# Reading a minibinder interface on ribonuclease P protein

The target is the ribonuclease P protein component from Shouchella clausii: MKKEQRIKKNREFSAVFKKGSSMANRQFVLYVLPKEGQDRLRLGLSVSKRVGNAVCRNRIKRLVRAAFHELEGQLRPDCDYVVIARNPARDLSFKEVRSSLEHVMKKAKVLAPLYGNRKKDS

The starting binder has 91 residues: SDEAEKALKKFLEKLDVAEDLVTRMYDAKSPRKQKKILKKASKMLRKILKGYPTKGASDAMKVFMRKLRKPIKNEDKDKVTAVVLARIFLH

Predicted structure:
Amino acid sequence: MKKEQRIKKNREFSAVFKKGSSMANRQFVLYVLPKEGQDRLRLGLSVSKRVGNAVCRNRIKRLVRAAFHELEGQLRPDCDYVVIARNPARDLSFKEVRSSLEHVMKKAKVLAPLYGNRKKDS
Amino acid sequence: SDEAEKALKKFLEKLDVAEDLVTRMYDAKSPRKQKKILKKASKMLRKILKGYPTKGASDAMKVFMRKLRKPIKNEDKDKVTAVVLARIFLH
Repeated sequence: MKKEQRIKKNREFSAVFKKGSSMANRQFVLYVLPKEGQDRLRLGLSVSKRVGNAVCRNRIKRLVRAAFHELEGQLRPDCDYVVIARNPARDLSFKEVRSSLEHVMKKAKVLAPLYGNRKKDS
Repeated sequence: SDEAEKALKKFLEKLDVAEDLVTRMYDAKSPRKQKKILKKASKMLRKILKGYPTKGASDAMKVFMRKLRKPIKNEDKDKVTAVVLARIFLH
């Protein structure tokens, strides 16, 4: 995932929280803010300290970024996304992280298999 | 001030309890049990929102309190959970 696609500034996280819509499942909270004119999605990550130490939290961040990278062709590109990993995400495999994120993305109506589900570009 | 800091600390402690409740809610086996836990979390959250001093609260805290009211009223488990977990943005 490219550096410019990462939300890092507190003001940008705050905007997504203030103005965005939200969804949750057992493992993740997803906030979504439509960004008119944006041609590529941005991702902000936060991992609850309840998930574990820095090693555990960094592992979950890497898995979420990898899942977003794989799913990018199916996600609305004109949105900022913030993911909060909850304690039950701690021991998930990559497949489980991706599956759980897909579930909450479908609930948030940001996943559209018919648009960008191309094998090479996805 | 000491008063604002004490109020925030007390509020964050209650949010820890709320986070535990919503975790248990998602682990519950039946919708009836989930609804019961959600009602308990919502009642607790409504009480601490009523008691929190609005004057002197940070902008982030004011937004947080505002975003929590509707999900609690509507008993929306996913929205209550989303705001409770957004506590990380209070600092």

The site spans a sheet bearing target Val29, Tyr31 and Ile84, a helix carrying Phe13, Phe17 and Lys18, and the positively charged Arg26, Arg50 and Arg86. Binder helix 4 lies on the sheet, helix 3 meets the target helix, and helix 1 faces the arginines.

All structures and binding effects here are computed, not measured. Each mutant is built on the reference, the best design so far.

## Mutant 1

Q: With Lys79Asn and Val83Tyr in helix 4, does binding drop?

A: Yes, predicted binding drops sharply. Asn79 still hydrogen-bonds to target Ser22, but Tyr83 finds no steady partner where valine grazed target Tyr31. The bulky ring may fit poorly, though neither replacement is tested alone.

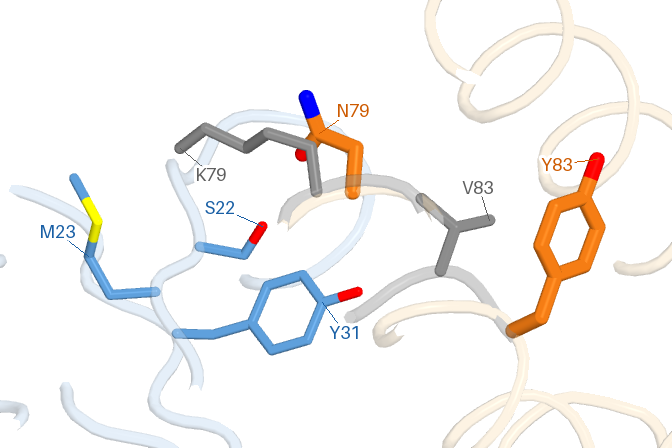
Lys79Asn and Val83Tyr, with old side chains gray, new ones orange, and target Ser22, Met23 and Tyr31 blue. In every panel, a dashed line is a polar contact in that particular model; the description keeps to bonds found in a majority of the models.

## Mutant 2

Q: Is there any binding benefit from Asp16Glu in helix 1?

A: Neither benefit nor harm is predicted. The longer acid keeps the backbone hydrogen bond to target Arg50 but loses the salt bridge. Binder Asp20 still pairs with that arginine, which may cushion the loss. The reference stays.

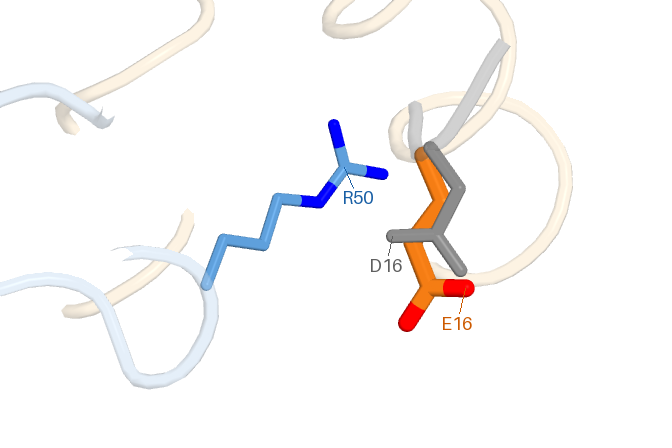
Asp16Glu beside target Arg50.

## Mutant 3

Q: Does Phe64Thr in helix 3 make a stronger binder than the reference?

A: No, the two are predicted to be about equivalent. Phe64 rests against target Phe17, whereas the small, polar threonine has no lasting contact, and the binder sits differently. The ring appears dispensable, but the replacement is not kept.

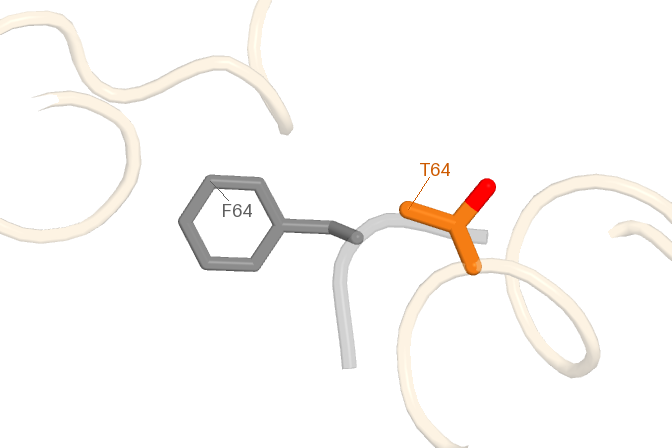
Phe64Thr, with the old binder overlaid on the new pose.

## Mutant 4

Q: Consider Asp16Trp and Val22Arg in helix 1: does binding fall?

A: Yes, computed binding falls steeply. Trp16 lies against target Ser48 and Arg50 but cannot form aspartate's salt bridge, and binder Glu19 and Asp20 lose their bridges to Arg50 too. Arg22 gives up valine's faint contact with target Arg86. Despite new salt bridges elsewhere, a more positive helix probably suits these arginines poorly.

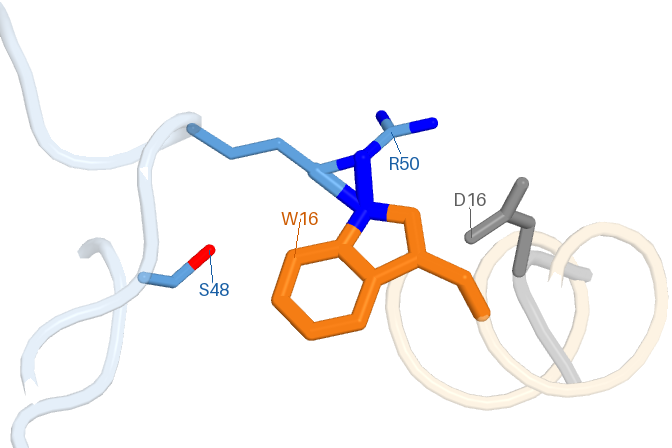
Asp16Trp with target Ser48 and Arg50.

## Mutant 5

Q: Does binding gain anything from Val22Leu in helix 1?

A: Yes, a benefit is predicted, and this becomes the reference. Leucine, like valine, only grazes target Arg86, but neighboring binder Thr23 gains a hydrogen bond to that arginine. The larger hydrophobic side chain may act indirectly, by adjusting how the helix sits.

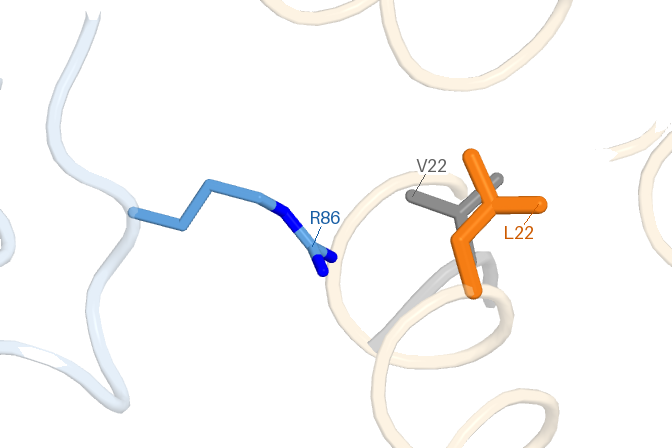
Val22Leu near target Arg86.

## Mutant 6

Q: Is the mutant with Val83Met and Arg87Trp in helix 4 a stronger binder?

A: No, it is predicted to be weaker. Met83 skims target Tyr31 much as valine does. Trp87 removes a positive charge near target Arg50, attractive in principle, but finds no steady partner. Binder Ile88 also loses its packing against target Ile84, which may contribute.

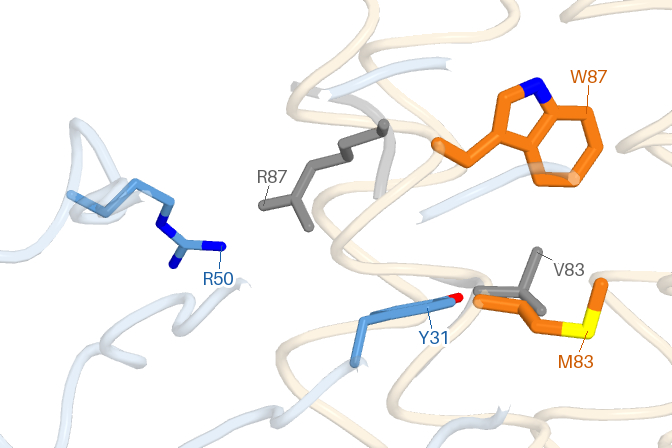
Val83Met and Arg87Trp with target Tyr31 and Arg50.

## Mutant 7

Q: Take Glu19Asp and Thr23Asp in helix 1: does binding decline?

A: Yes, modelled binding declines greatly. Asp19 keeps the salt bridge to target Arg50, while Asp23 turns threonine's hydrogen bond with target Arg86 into a salt bridge and hydrogen-bonds to target Asn87. These contacts look favorable, and the packing lost elsewhere does not readily explain so large a fall.

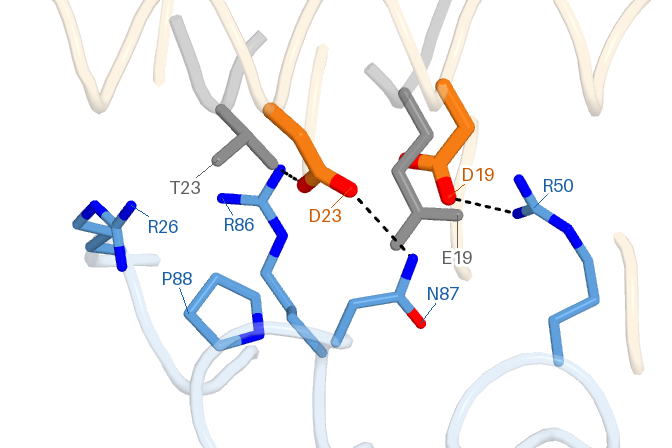
Glu19Asp and Thr23Asp among target Arg26, Arg50, Arg86, Asn87 and Pro88.

## Mutant 8

Q: Any binding benefit from the loop replacements Glu75Gly and His91Gln?

A: Yes, a predicted benefit, and both join Val22Leu in the reference. Neither position holds a target contact before or after. Elsewhere, binder Glu19 gains a salt bridge to target Arg86, and binder Ile88 meets target Ser46. A flexible glycine might help the helices settle, but the credit cannot be divided.

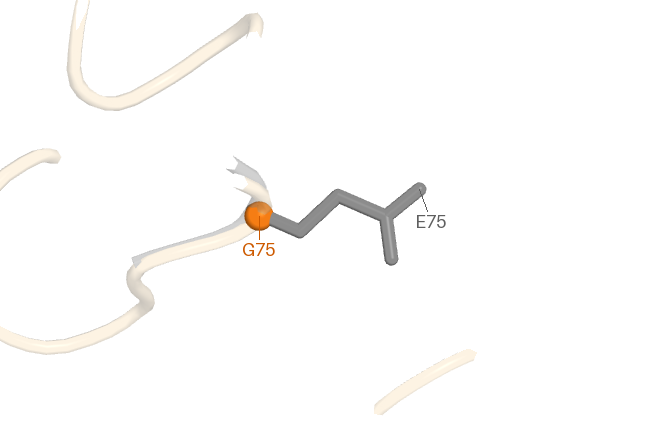
Glu75Gly in the binder.

## Mutant 9

Q: Do Tyr26Asp in helix 1 and Thr81Glu in helix 4 strengthen binding?

A: No, it is predicted to be far weaker. Tyr26 covers target Asn25, Arg26 and Arg86, while Thr81 sits against target Ala24 and Arg86. Both acids trade that packing for salt bridges to Arg86, and the binder shifts. Complementary charge seems a poor substitute for close fit here.

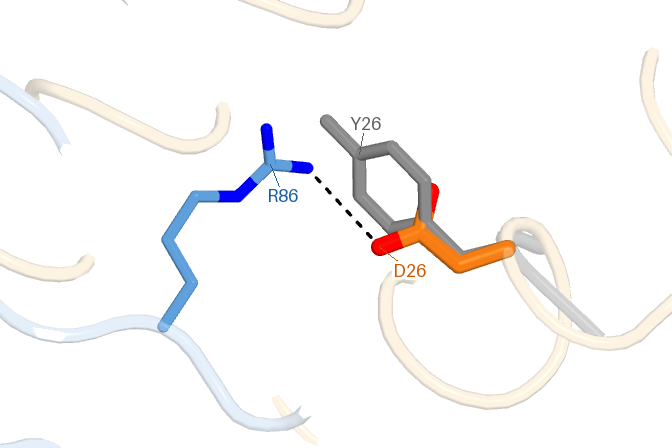
Tyr26Asp near target Arg86, with the old binder overlaid on the new pose.

## Mutant 10

Q: Judge Ala82Tyr with Phe89Met in helix 4: does binding drop?

A: Yes, a large drop is predicted. Ala82 nestles against target Val29 and Tyr31, and Phe89 against target Phe13, Ser46, Val82 and Ile84. The mutant sits differently, with Tyr82 brushing target Lys18 and Met89 meeting target Asn10. Crowding at the alanine's site, loss of the phenylalanine ring, or both could be responsible.

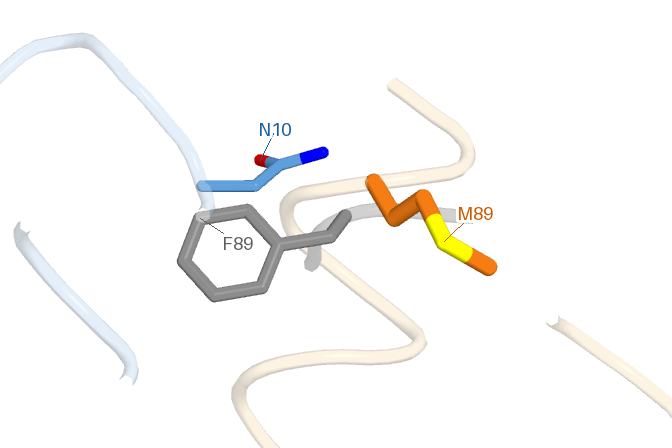
Phe89Met and target Asn10, with the old binder superimposed on the new pose.

## Mutant 11

Q: Is anything gained from Tyr26Asn in helix 1 and Lys79Ser in helix 4?

A: Nothing. The pair is a severe predicted liability. The replacements remove the ring lying on target Asn25, Arg26 and Arg86 and the lysine reaching the backbone of target Ser22. Shorter side chains may not span those gaps, but the mutant cannot be placed reliably.

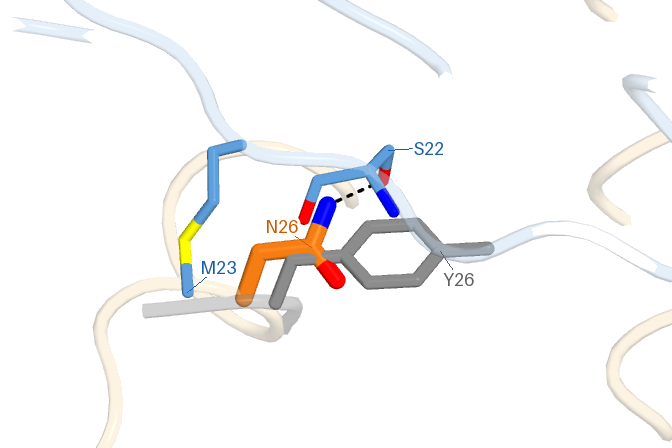
Tyr26Asn with target Ser22 and Met23, the old binder overlaid on the new pose.

## Mutant 12

Q: With Asp20Tyr and Tyr26Gln in helix 1, is the binder stronger than the reference?

A: No, it is expected to be much weaker. Tyr20 lacks the charge that pairs with target Arg50, and Gln26 lacks tyrosine's flat face for packing against arginines. Either loss could matter, although the new arrangement is too uncertain to read contacts from.

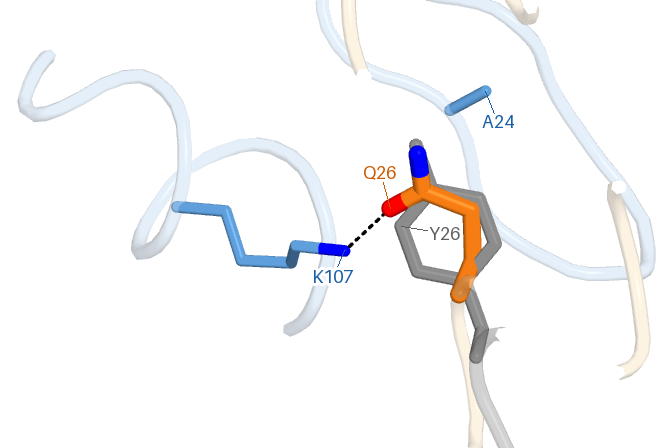
Tyr26Gln with target Ala24 and Lys107, the old binder superimposed on the new pose.

## Mutant 13

Q: Pair Tyr26Asp in helix 1 with Asp78Leu in helix 4: does binding suffer?

A: Yes, predicted binding suffers badly. Asp78 rests on target Met23 and Ala24 and forms a salt bridge with target Lys107, which leucine cannot make. No dependable placement emerges. Tyr26 is again missing, suggesting that its ring matters, though a second replacement always accompanies its loss.

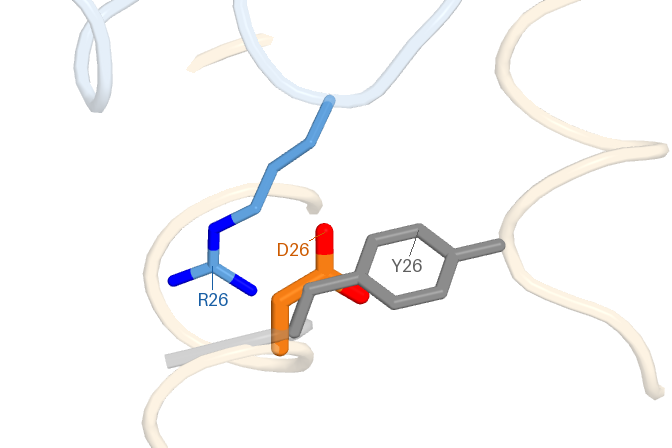
Tyr26Asp and target Arg26, with the old binder overlaid on the new pose.

## Mutant 14

Q: Do Asp78Tyr and Ile88Gln in helix 4 bring any benefit?

A: None. They carry a heavy predicted cost. Tyr78 removes the acid facing target Lys107, and polar Gln88 replaces a hydrophobic side chain lying against target Ser46 and Ser48. Both are plausible causes, but the mutant's position on the target is unresolved.

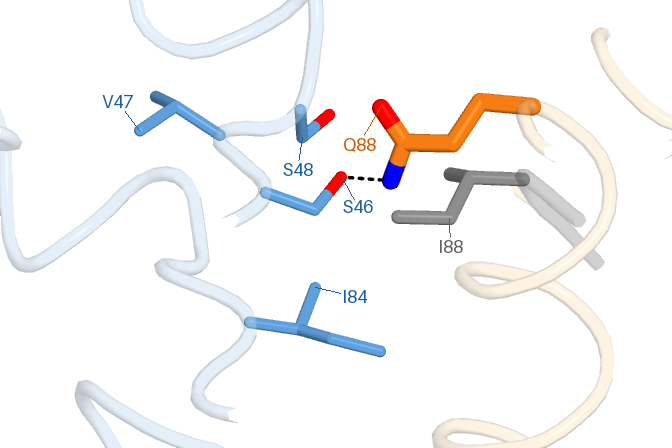
Ile88Gln with target Ser46, Val47, Ser48 and Ile84.

## Mutant 15

Q: Do Ala60Leu in helix 3 and Leu85Gly in helix 4 make a stronger binder?

A: Yes, it is predicted to be stronger, and both enter the reference. Leu60 reaches target Phe17 and Lys18, where alanine has no steady contact. Gly85 surrenders most of leucine's packing against target Val29, Ile84 and Arg86. The new hydrophobic contact may outweigh that loss, but neither effect is isolated.

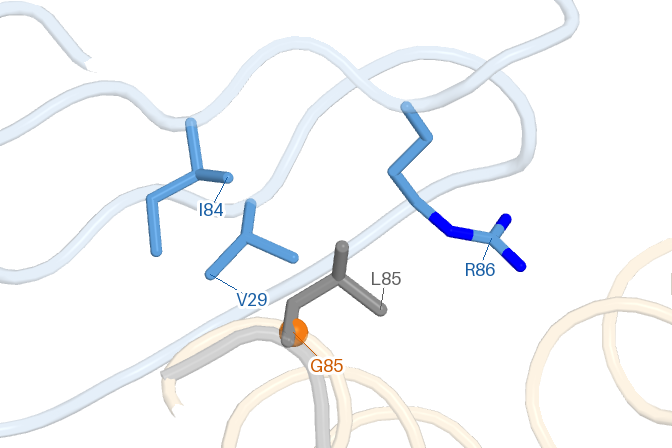
Leu85Gly facing target Val29, Ile84 and Arg86.

## Mutant 16

Q: With Asp27Gln in helix 1 and Lys67Asp in helix 3, does binding drop?

A: No, predicted binding holds about steady, and the reference stays. Gln27 loses the salt bridge to target Arg26. Asp67 only skims target Phe17, whereas lysine lies along target Phe17 and Lys18 and hydrogen-bonds to the latter's backbone. These contacts may be dispensable, or offset by new packing from binder Leu60 and Ala82.

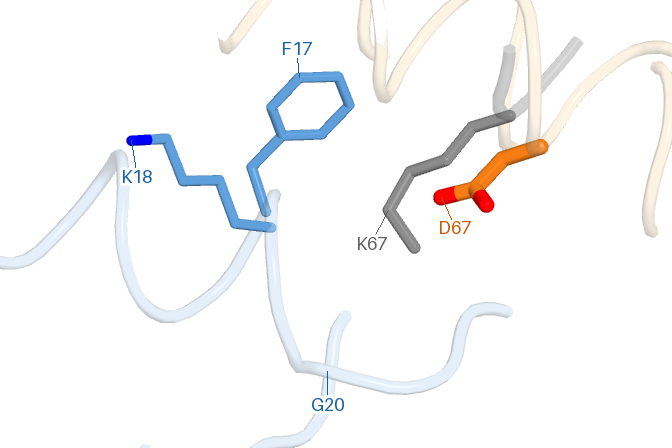
Lys67Asp with target Phe17, Lys18 and Gly20.

## What this target wants

The best design is mutant 15, carrying Val22Leu, Ala60Leu, Glu75Gly, Leu85Gly and His91Gln, and it is predicted to bind far better than the start.

Its sequence is: SDEAEKALKKFLEKLDVAEDLLTRMYDAKSPRKQKKILKKASKMLRKILKGYPTKGASDLMKVFMRKLRKPIKNGDKDKVTAVVGARIFLQ

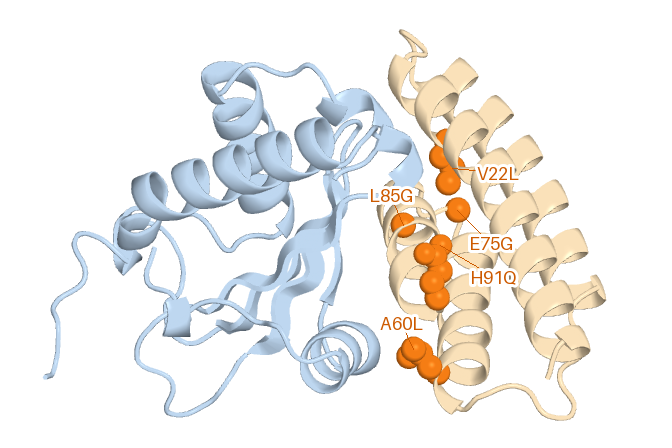
The final complex, with the target pale blue, the binder pale orange, and side chains that differ from the start as orange spheres.

On helix 1, the predictions favor leucine at position 22 and keeping aromatic Tyr26 against target Asn25, Arg26 and Arg86. Binder acids Asp16 and Asp20 face target Arg50, while binder Glu19 and neutral Thr23 engage target Arg86.

On helices 3 and 4, the favored design places hydrophobic Leu60 on target Phe17, small Ala82 against target Tyr31, and hydrophobic Ile88 and Phe89 around target Ile84. Binder Asp78 supplies an acid for target Lys107, and binder Lys79 reaches target Ser22. Binder positions 27, 64 and 67 appear more tolerant.

Most warnings come from paired replacements, so they remain tentative for any single position. The predictions disfavor removing Tyr26 or Asp78, enlarging binder positions 82 and 83, making helix 1 more positive, and trading close packing for extra salt bridges.